# Mutating a minibinder against MraZ

An arginine projects from a loop of MraZ, a transcriptional regulator from Alphaproteobacteria, into a cluster of acidic side chains on a 64-residue minibinder. Around it, the target presents further basic residues and several hydrophobic patches.

Target: MAAPYRRPGPRPLRSFRGRSSGVDPRSIEALFLGSQTNRIDAKGRVAVPADFRRALETGPTRGIYCLKGLYLPRLECGGGDFIANYLAEIEDLKHFSDNRELLEEHILGSVRLLAFDSEGRVVIPEDFRQYANLKERALFQGRGKRFLILDSESAEKRIADTRDAAREALRARTSNGAGR

Starting binder: MKEEKEELLFMLIDIIFDLKDDIELLEAGIPPTGEFVSDFYNGDKEAAIEYAEDLIEIVSELLS

The two are predicted to dock like this:
């Protein structure tokens, strides 16, 4: 039975959070915005979008910090503050303190610094390419203070979205757990 | 089992961080591109409610 869980329209953004944000909204140039698909060559090299490289100039980074997504087959990337911010956000998850070590082990064991070459390209390691299903092309998708590297074919075909993945996983669990 | 809870945890963390990305874009005056926040502010109430119900279910199973 579909419960009548129907809330009134969305609440204004202003009343949503009083908590600190990890993003300084004063400089749009410091944000990773938009999306771009680039070719990956036979050695795993791919150009990082010029706009993303410009956003990285605000820190002492010589490339991109990159880690495997926790659940979705994608890479999560950012500049010099990326890892520290990610770990701080894990620490802010008060309800998952028992799992903090697991999450930190995943992040610290997965992270790589992918250095820029003279033309602004990085080499994506083979295990990262396999994890994110990257073959000949990579979609760079800006998310604000970080960006993602995705398989462009999967993204177009399925609209790679955390919601859809969660629904599929929940349906699999419900079928198994309920004996269906 | 412990492996099933780890998978649910990882899914939930991915979702939370996607939501935080979109919230920070909204605070900067930039339209969000994540599905839940975009649905919510574009008035697709049914899609937004379904997303929220999925989150409630994930959290319920993690906490059980």

Every structure and binding outcome here is a computed prediction, untested at the bench.

That arginine is the target's R143. The binder's first helix lies across the site, followed by a loop and a second helix. Each mutant is made from, and compared with, the reference: the best design so far.

## I to M at position 15, I to S at 58, S to K at 60

Binder I15, in the first helix, rests on target T162. In the second, I58 contacts target A166 and S60 has no steady partner. Predicted recognition of the target improves, so this mutant becomes the reference.

The pose shifts: M15 takes over target A166, S58 grazes L170, and K60 lies against L93 and F96. Long, flexible side chains may reach these nonpolar surfaces better, though no mutation can be credited alone.

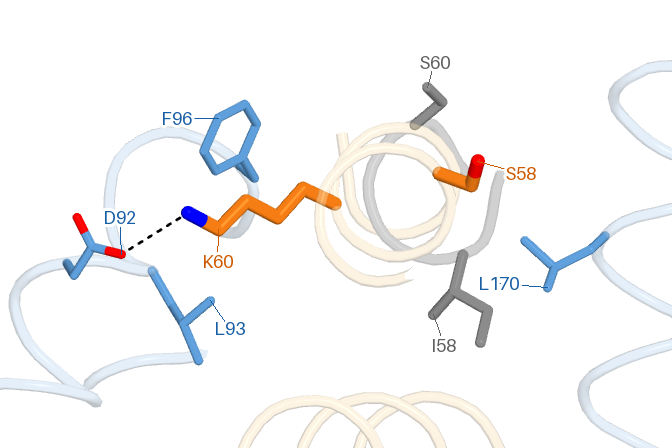
I to S at position 58 and S to K at 60 near target L93, F96 and L170, with the old binder laid onto the new pose (old side chains gray, new orange, target blue). Here and below, any dashes link polar atoms that lie close in one sampled model; some don't hold up in repeat predictions, and the text doesn't count them.

## F to Y at position 17, K to L at 20, D to T at 22

In the first helix, F17 nestles against target Y86, E89 and I90, while K20 and D22 form salt bridges with target E89 and R143, respectively. The mutant looks like a far worse binder in the prediction.

It cannot be placed reliably. Removing both charges and adding a hydroxyl at a largely nonpolar patch could each contribute.

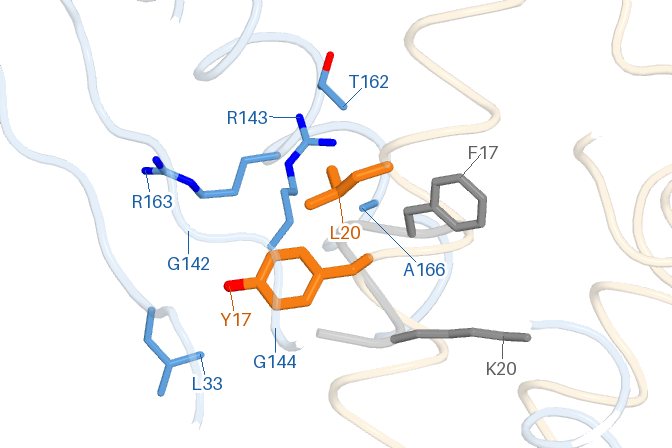
F to Y at position 17 and K to L at 20, with target L33, R143, T162 and R163.

## I to G at position 30, T to S at 33, L to E at 62

In the binder's loop, I30 touches target I28 and L33, and T33 hydrogen-bonds to R143. Second-helix L62 meets target A169, L170 and R173. With these mutations, the binder is expected to underperform the reference.

S33 keeps the hydrogen bond, but G30 loses its contacts. E62 pairs with target R173 and leaves L170. The new salt bridge probably cannot repay the lost hydrophobic packing.

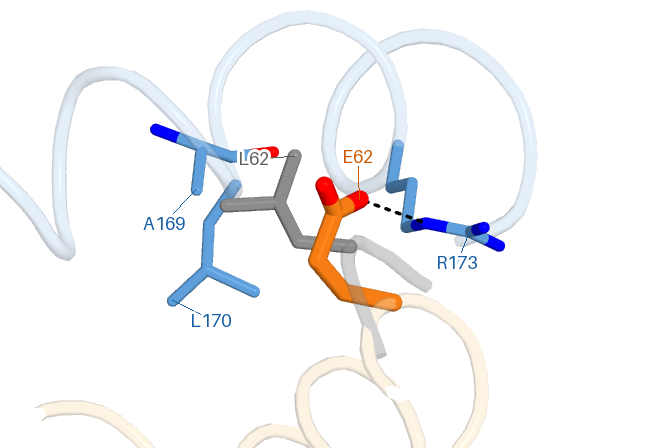
L to E at position 62, with target A169, L170 and R173.

## E to A at position 35, F to A at 36, E to D at 61

Loop residue E35 touches target I159 and forms a salt bridge with R163, on which binder F36 also leans. E61 only brushes target R173. This mutant is predicted to be a much weaker binder.

No dependable pose emerges. Two alanines plausibly leave the loop too little to grip with, although D61 may contribute.

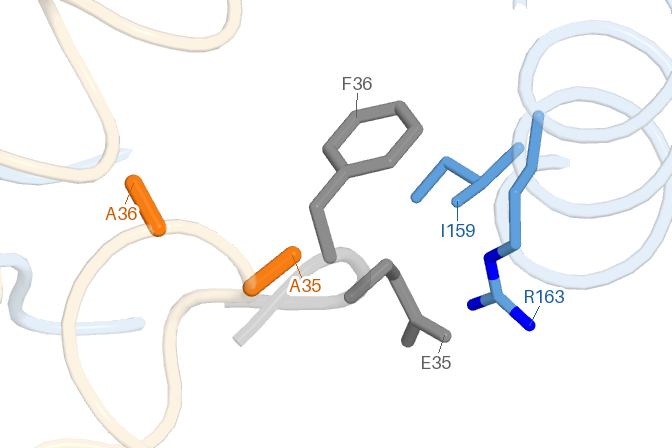
E to A at position 35 and F to A at 36, laid onto the earlier pose beside target I159 and R163.

## D to N at position 14, F to G at 17, D to E at 18

Binder D14 hydrogen-bonds to the backbone of target L72, close to the like-charged E76. F17 covers the target's Y86 patch, and D18 engages R74 and R143. The calculation suggests much poorer binding.

N14 bonds to target R74 instead, E18 keeps R74 but loses R143, and G17 merely skims R146. Any relief of repulsion seems outweighed by the missing ring and hydrogen bonds.

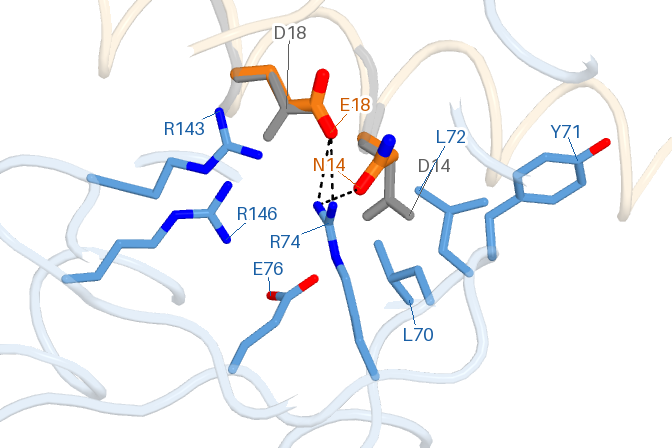
D to N at position 14 and D to E at 18, with target L72, R74, E76 and R143.

## L to G at position 8, F to G at 17, S to L at 58

Binder L8 and S58 lightly touch target A169 and L170, respectively, while F17 sits against Y86, E89 and I90. Modelled recognition is poorer than in the reference.

In a shifted pose, L58 settles on target L170, but G8 has no partner and G17 again leaves its patch. Two glycines may also loosen the first helix.

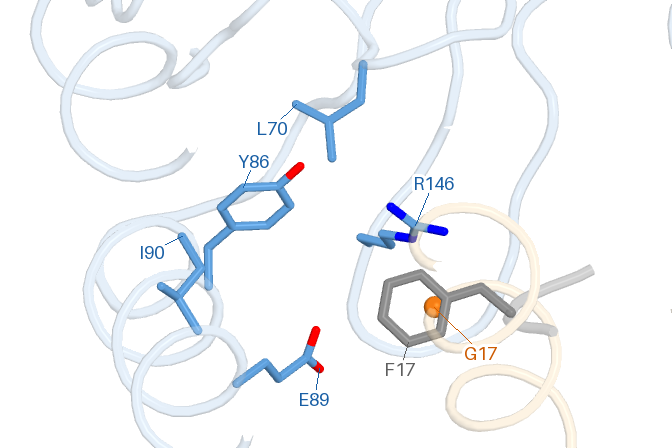
F to G at position 17, with target Y86, E89, I90 and R146.

## L to M at position 9, I to V at 13, K to I at 20

Binder L9 contacts target N99, I13 sits among L70, L93 and L103, and K20 pairs with E89. The modelled mutant looks like a far worse binder.

It docks differently: M9 is unengaged, V13 meets target L31, and I20 grazes R143. A smaller side chain at 13 and the lost charge at 20 may undermine the original placement.

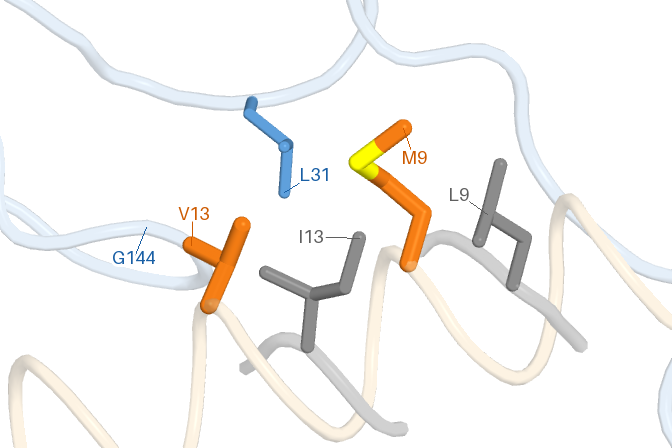
I to V at position 13 and L to M at 9, with the old binder laid onto the new pose and target L31 and G144 drawn.

## K to R at position 20

Binder K20 both lies against target E89 and pairs with its charge. With arginine here, the binder is expected to fall far short of the reference.

No reliable pose is found, so contacts cannot explain the result. Charge alone appears insufficient; lysine's slimmer shape may matter too.

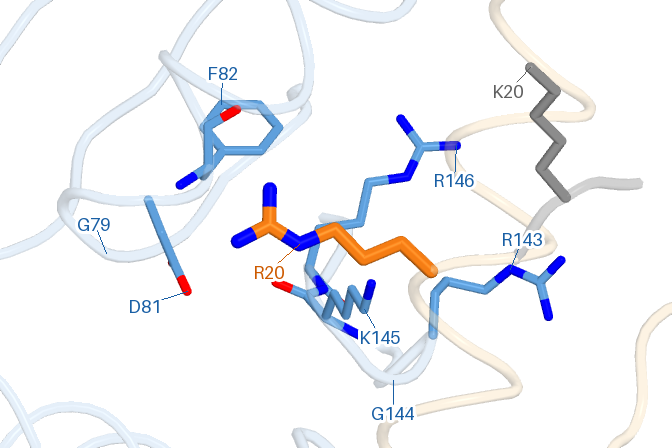
K to R at position 20, laid onto the earlier pose with target D81, F82, K145 and R146.

## F to Y at position 10, I to R at 13, S to E at 58

Binder F10 and I13 share target L70 and L103, with F10 also reaching L102 and I13 reaching L93. S58 skims target L170. This mutant is a much weaker binder by prediction.

Y10 leaves the leucines for target Y71, R13 lies against L70, L93 and F96, and E58 stays marginal. Polar groups probably suit this leucine-rich surface poorly.

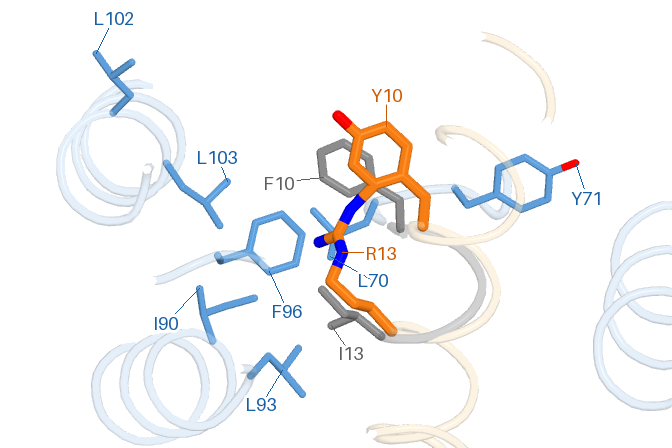
I to R at position 13 and F to Y at 10, with target L70, Y71, L93, L102 and L103.

## F to I at position 10, I to L at 30, E to F at 35

Binder F10 spans target L70, L102 and L103, I30 touches I28 and L33, and E35 engages I159 and R163. The computation points to poorer binding.

I10 contacts target L70 and Y71, L30 keeps only L33, and F35 stays on R163 without a salt bridge. Shorter reach at 10 and lost charge at 35 are both plausible costs.

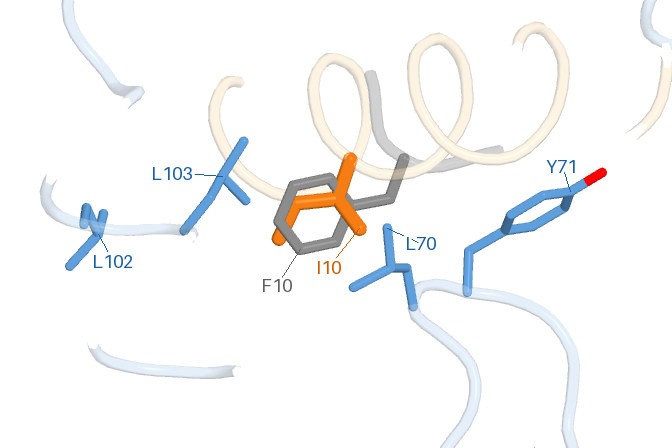
F to I at position 10, with target L70, Y71, L102 and L103.

## G to E at position 34

Binder G34, in the loop, makes only glancing contact with target R143. Predicted recognition is far poorer than in the reference.

The mutant finds no convincing pose, despite offering an acid near an arginine. Perhaps the loop needs glycine's small size or backbone freedom.

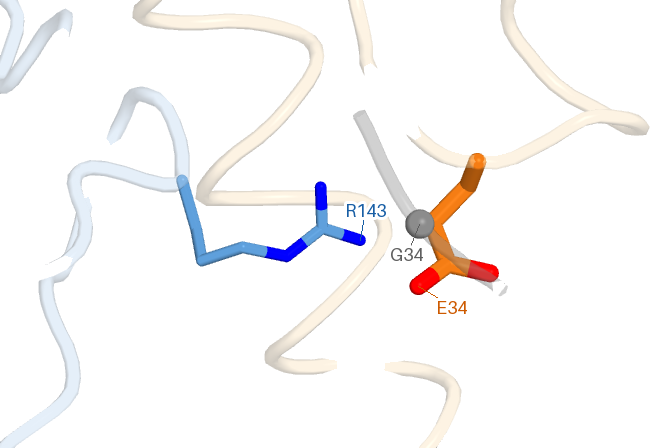
G to E at position 34, laid onto the earlier pose beside target R143.

## D to L at position 18, L to F at 25, L to I at 55

Binder D18 forms a salt bridge with target R74 and a backbone hydrogen bond with R143. L25 leans on target R143, and L55 brushes L170. In the model, this looks like a far worse binder.

F25 adds target L33 and G144, but L18 makes only faint contacts and I55 none that last. Binder T33 also loses its bond to R143. An uncharged leucine among target arginines is a likely liability.

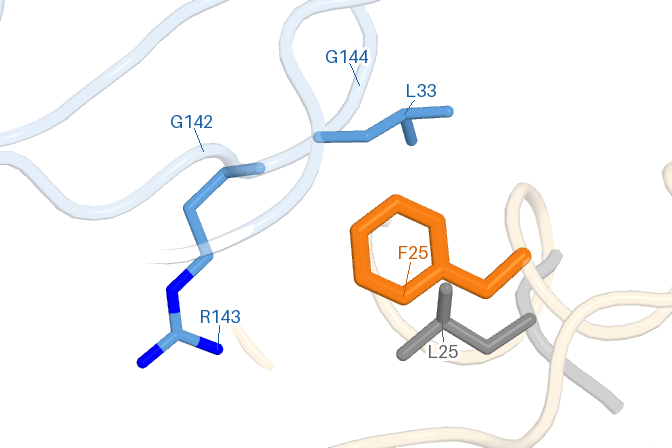
L to F at position 25, with target L33, G142, R143 and G144.

## I to E at position 49

Binder I49, in the second helix, has no steady target contact. With glutamate here, the binder is predicted to outbind the reference, and it becomes the new reference.

E49 only grazes target F16, which hardly explains the gain. The effect may be indirect: the pose shifts, bringing binder M15 onto target L170 and K20 onto F16, while F10 and I13 leave L103.

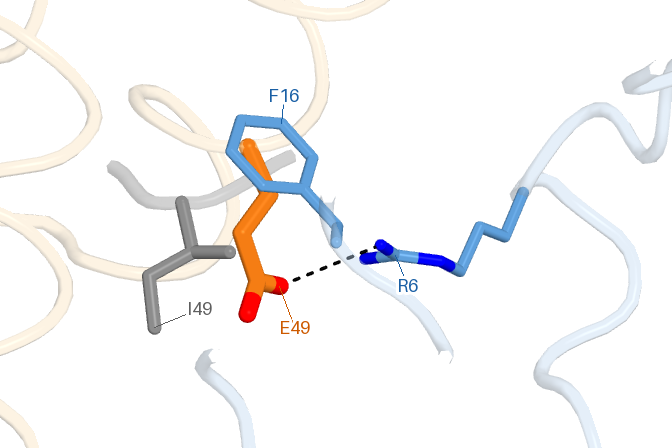
I to E at position 49 near target R6 and F16, with the old binder laid onto the new pose.

## F to N at position 40, A to Y at 52, D to E at 54

Loop residue F40 covers target A166, R167 and L170. In the second helix, A52 touches target F16 and D54 touches R173. This mutant is a weaker predicted binder than the reference.

The pose moves. Y52 stays on target F16, but N40 and E54 disengage, and binder M15 loses A166 and L170. The F40 ring may help seat that target helix.

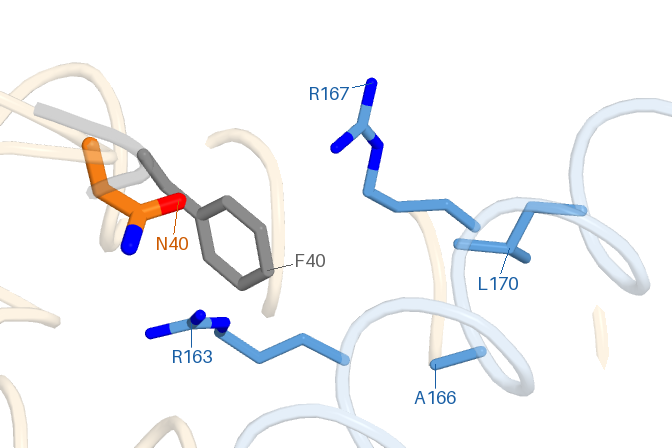
F to N at position 40, with target R163, A166, R167 and L170.

## D to E at position 18, I to L at 30, F to L at 36

Binder D18 now pairs with both target R74 and R146. I30 touches target L33, and F36 contacts L72 and I159. The modelling suggests much poorer binding.

L30 keeps its partner, but E18 loses both salt bridges and L36 moves to target A166. Aspartate's length and phenylalanine's bulk may each fit better.

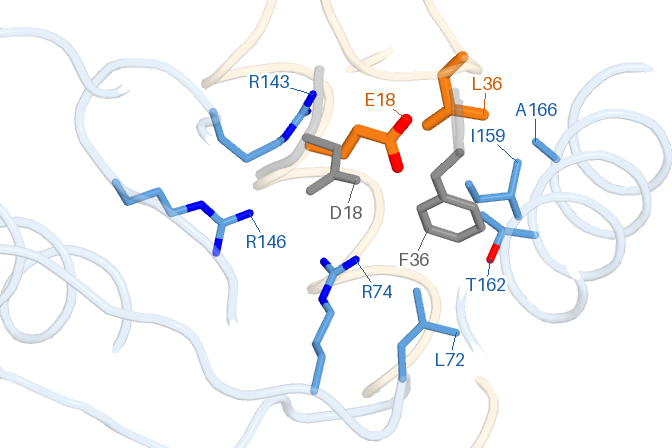
D to E at position 18 and F to L at 36, with target L72, R74, R146, I159 and A166.

## What MraZ wants from a binder

The best design carries I to M at position 15, I to E at 49, I to S at 58 and S to K at 60. It is predicted to bind far better than the start, with a confidently modelled interface.

Final binder: MKEEKEELLFMLIDMIFDLKDDIELLEAGIPPTGEFVSDFYNGDKEAAEEYAEDLIESVKELLS

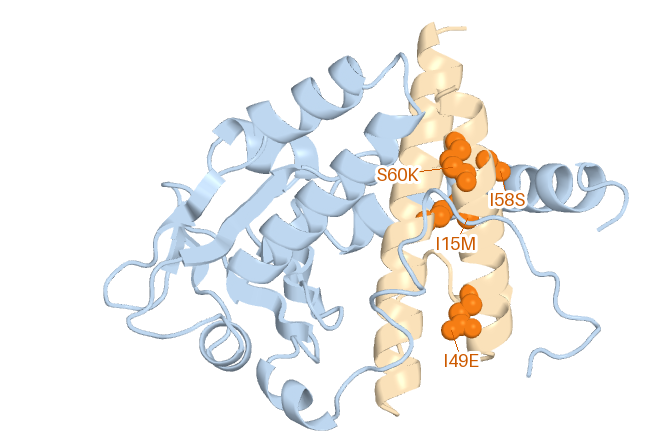
The final complex, with the target pale blue, the binder pale orange and the mutated side chains as orange spheres.

The predictions favor a first helix with two faces. One is hydrophobic: binder F10 and I13 on the target's leucines, M15 on A166 and L170, and F17 on Y86 and I90. The other is charged: binder D18, D21 and D22 against the target's R74, R143 and R146, and K20 against E89, with D14 bonding to the target backbone.

Elsewhere, they favor glycine at binder position 34, aromatic rings at 36 and 40, and glutamate at 49. Only positions 20, 34 and 49 are tested singly, so the other preferences are less certain. The predictions argue against shrinking the hydrophobic anchors, making them polar, or assuming that a same-charge swap at 18 or 20 is harmless.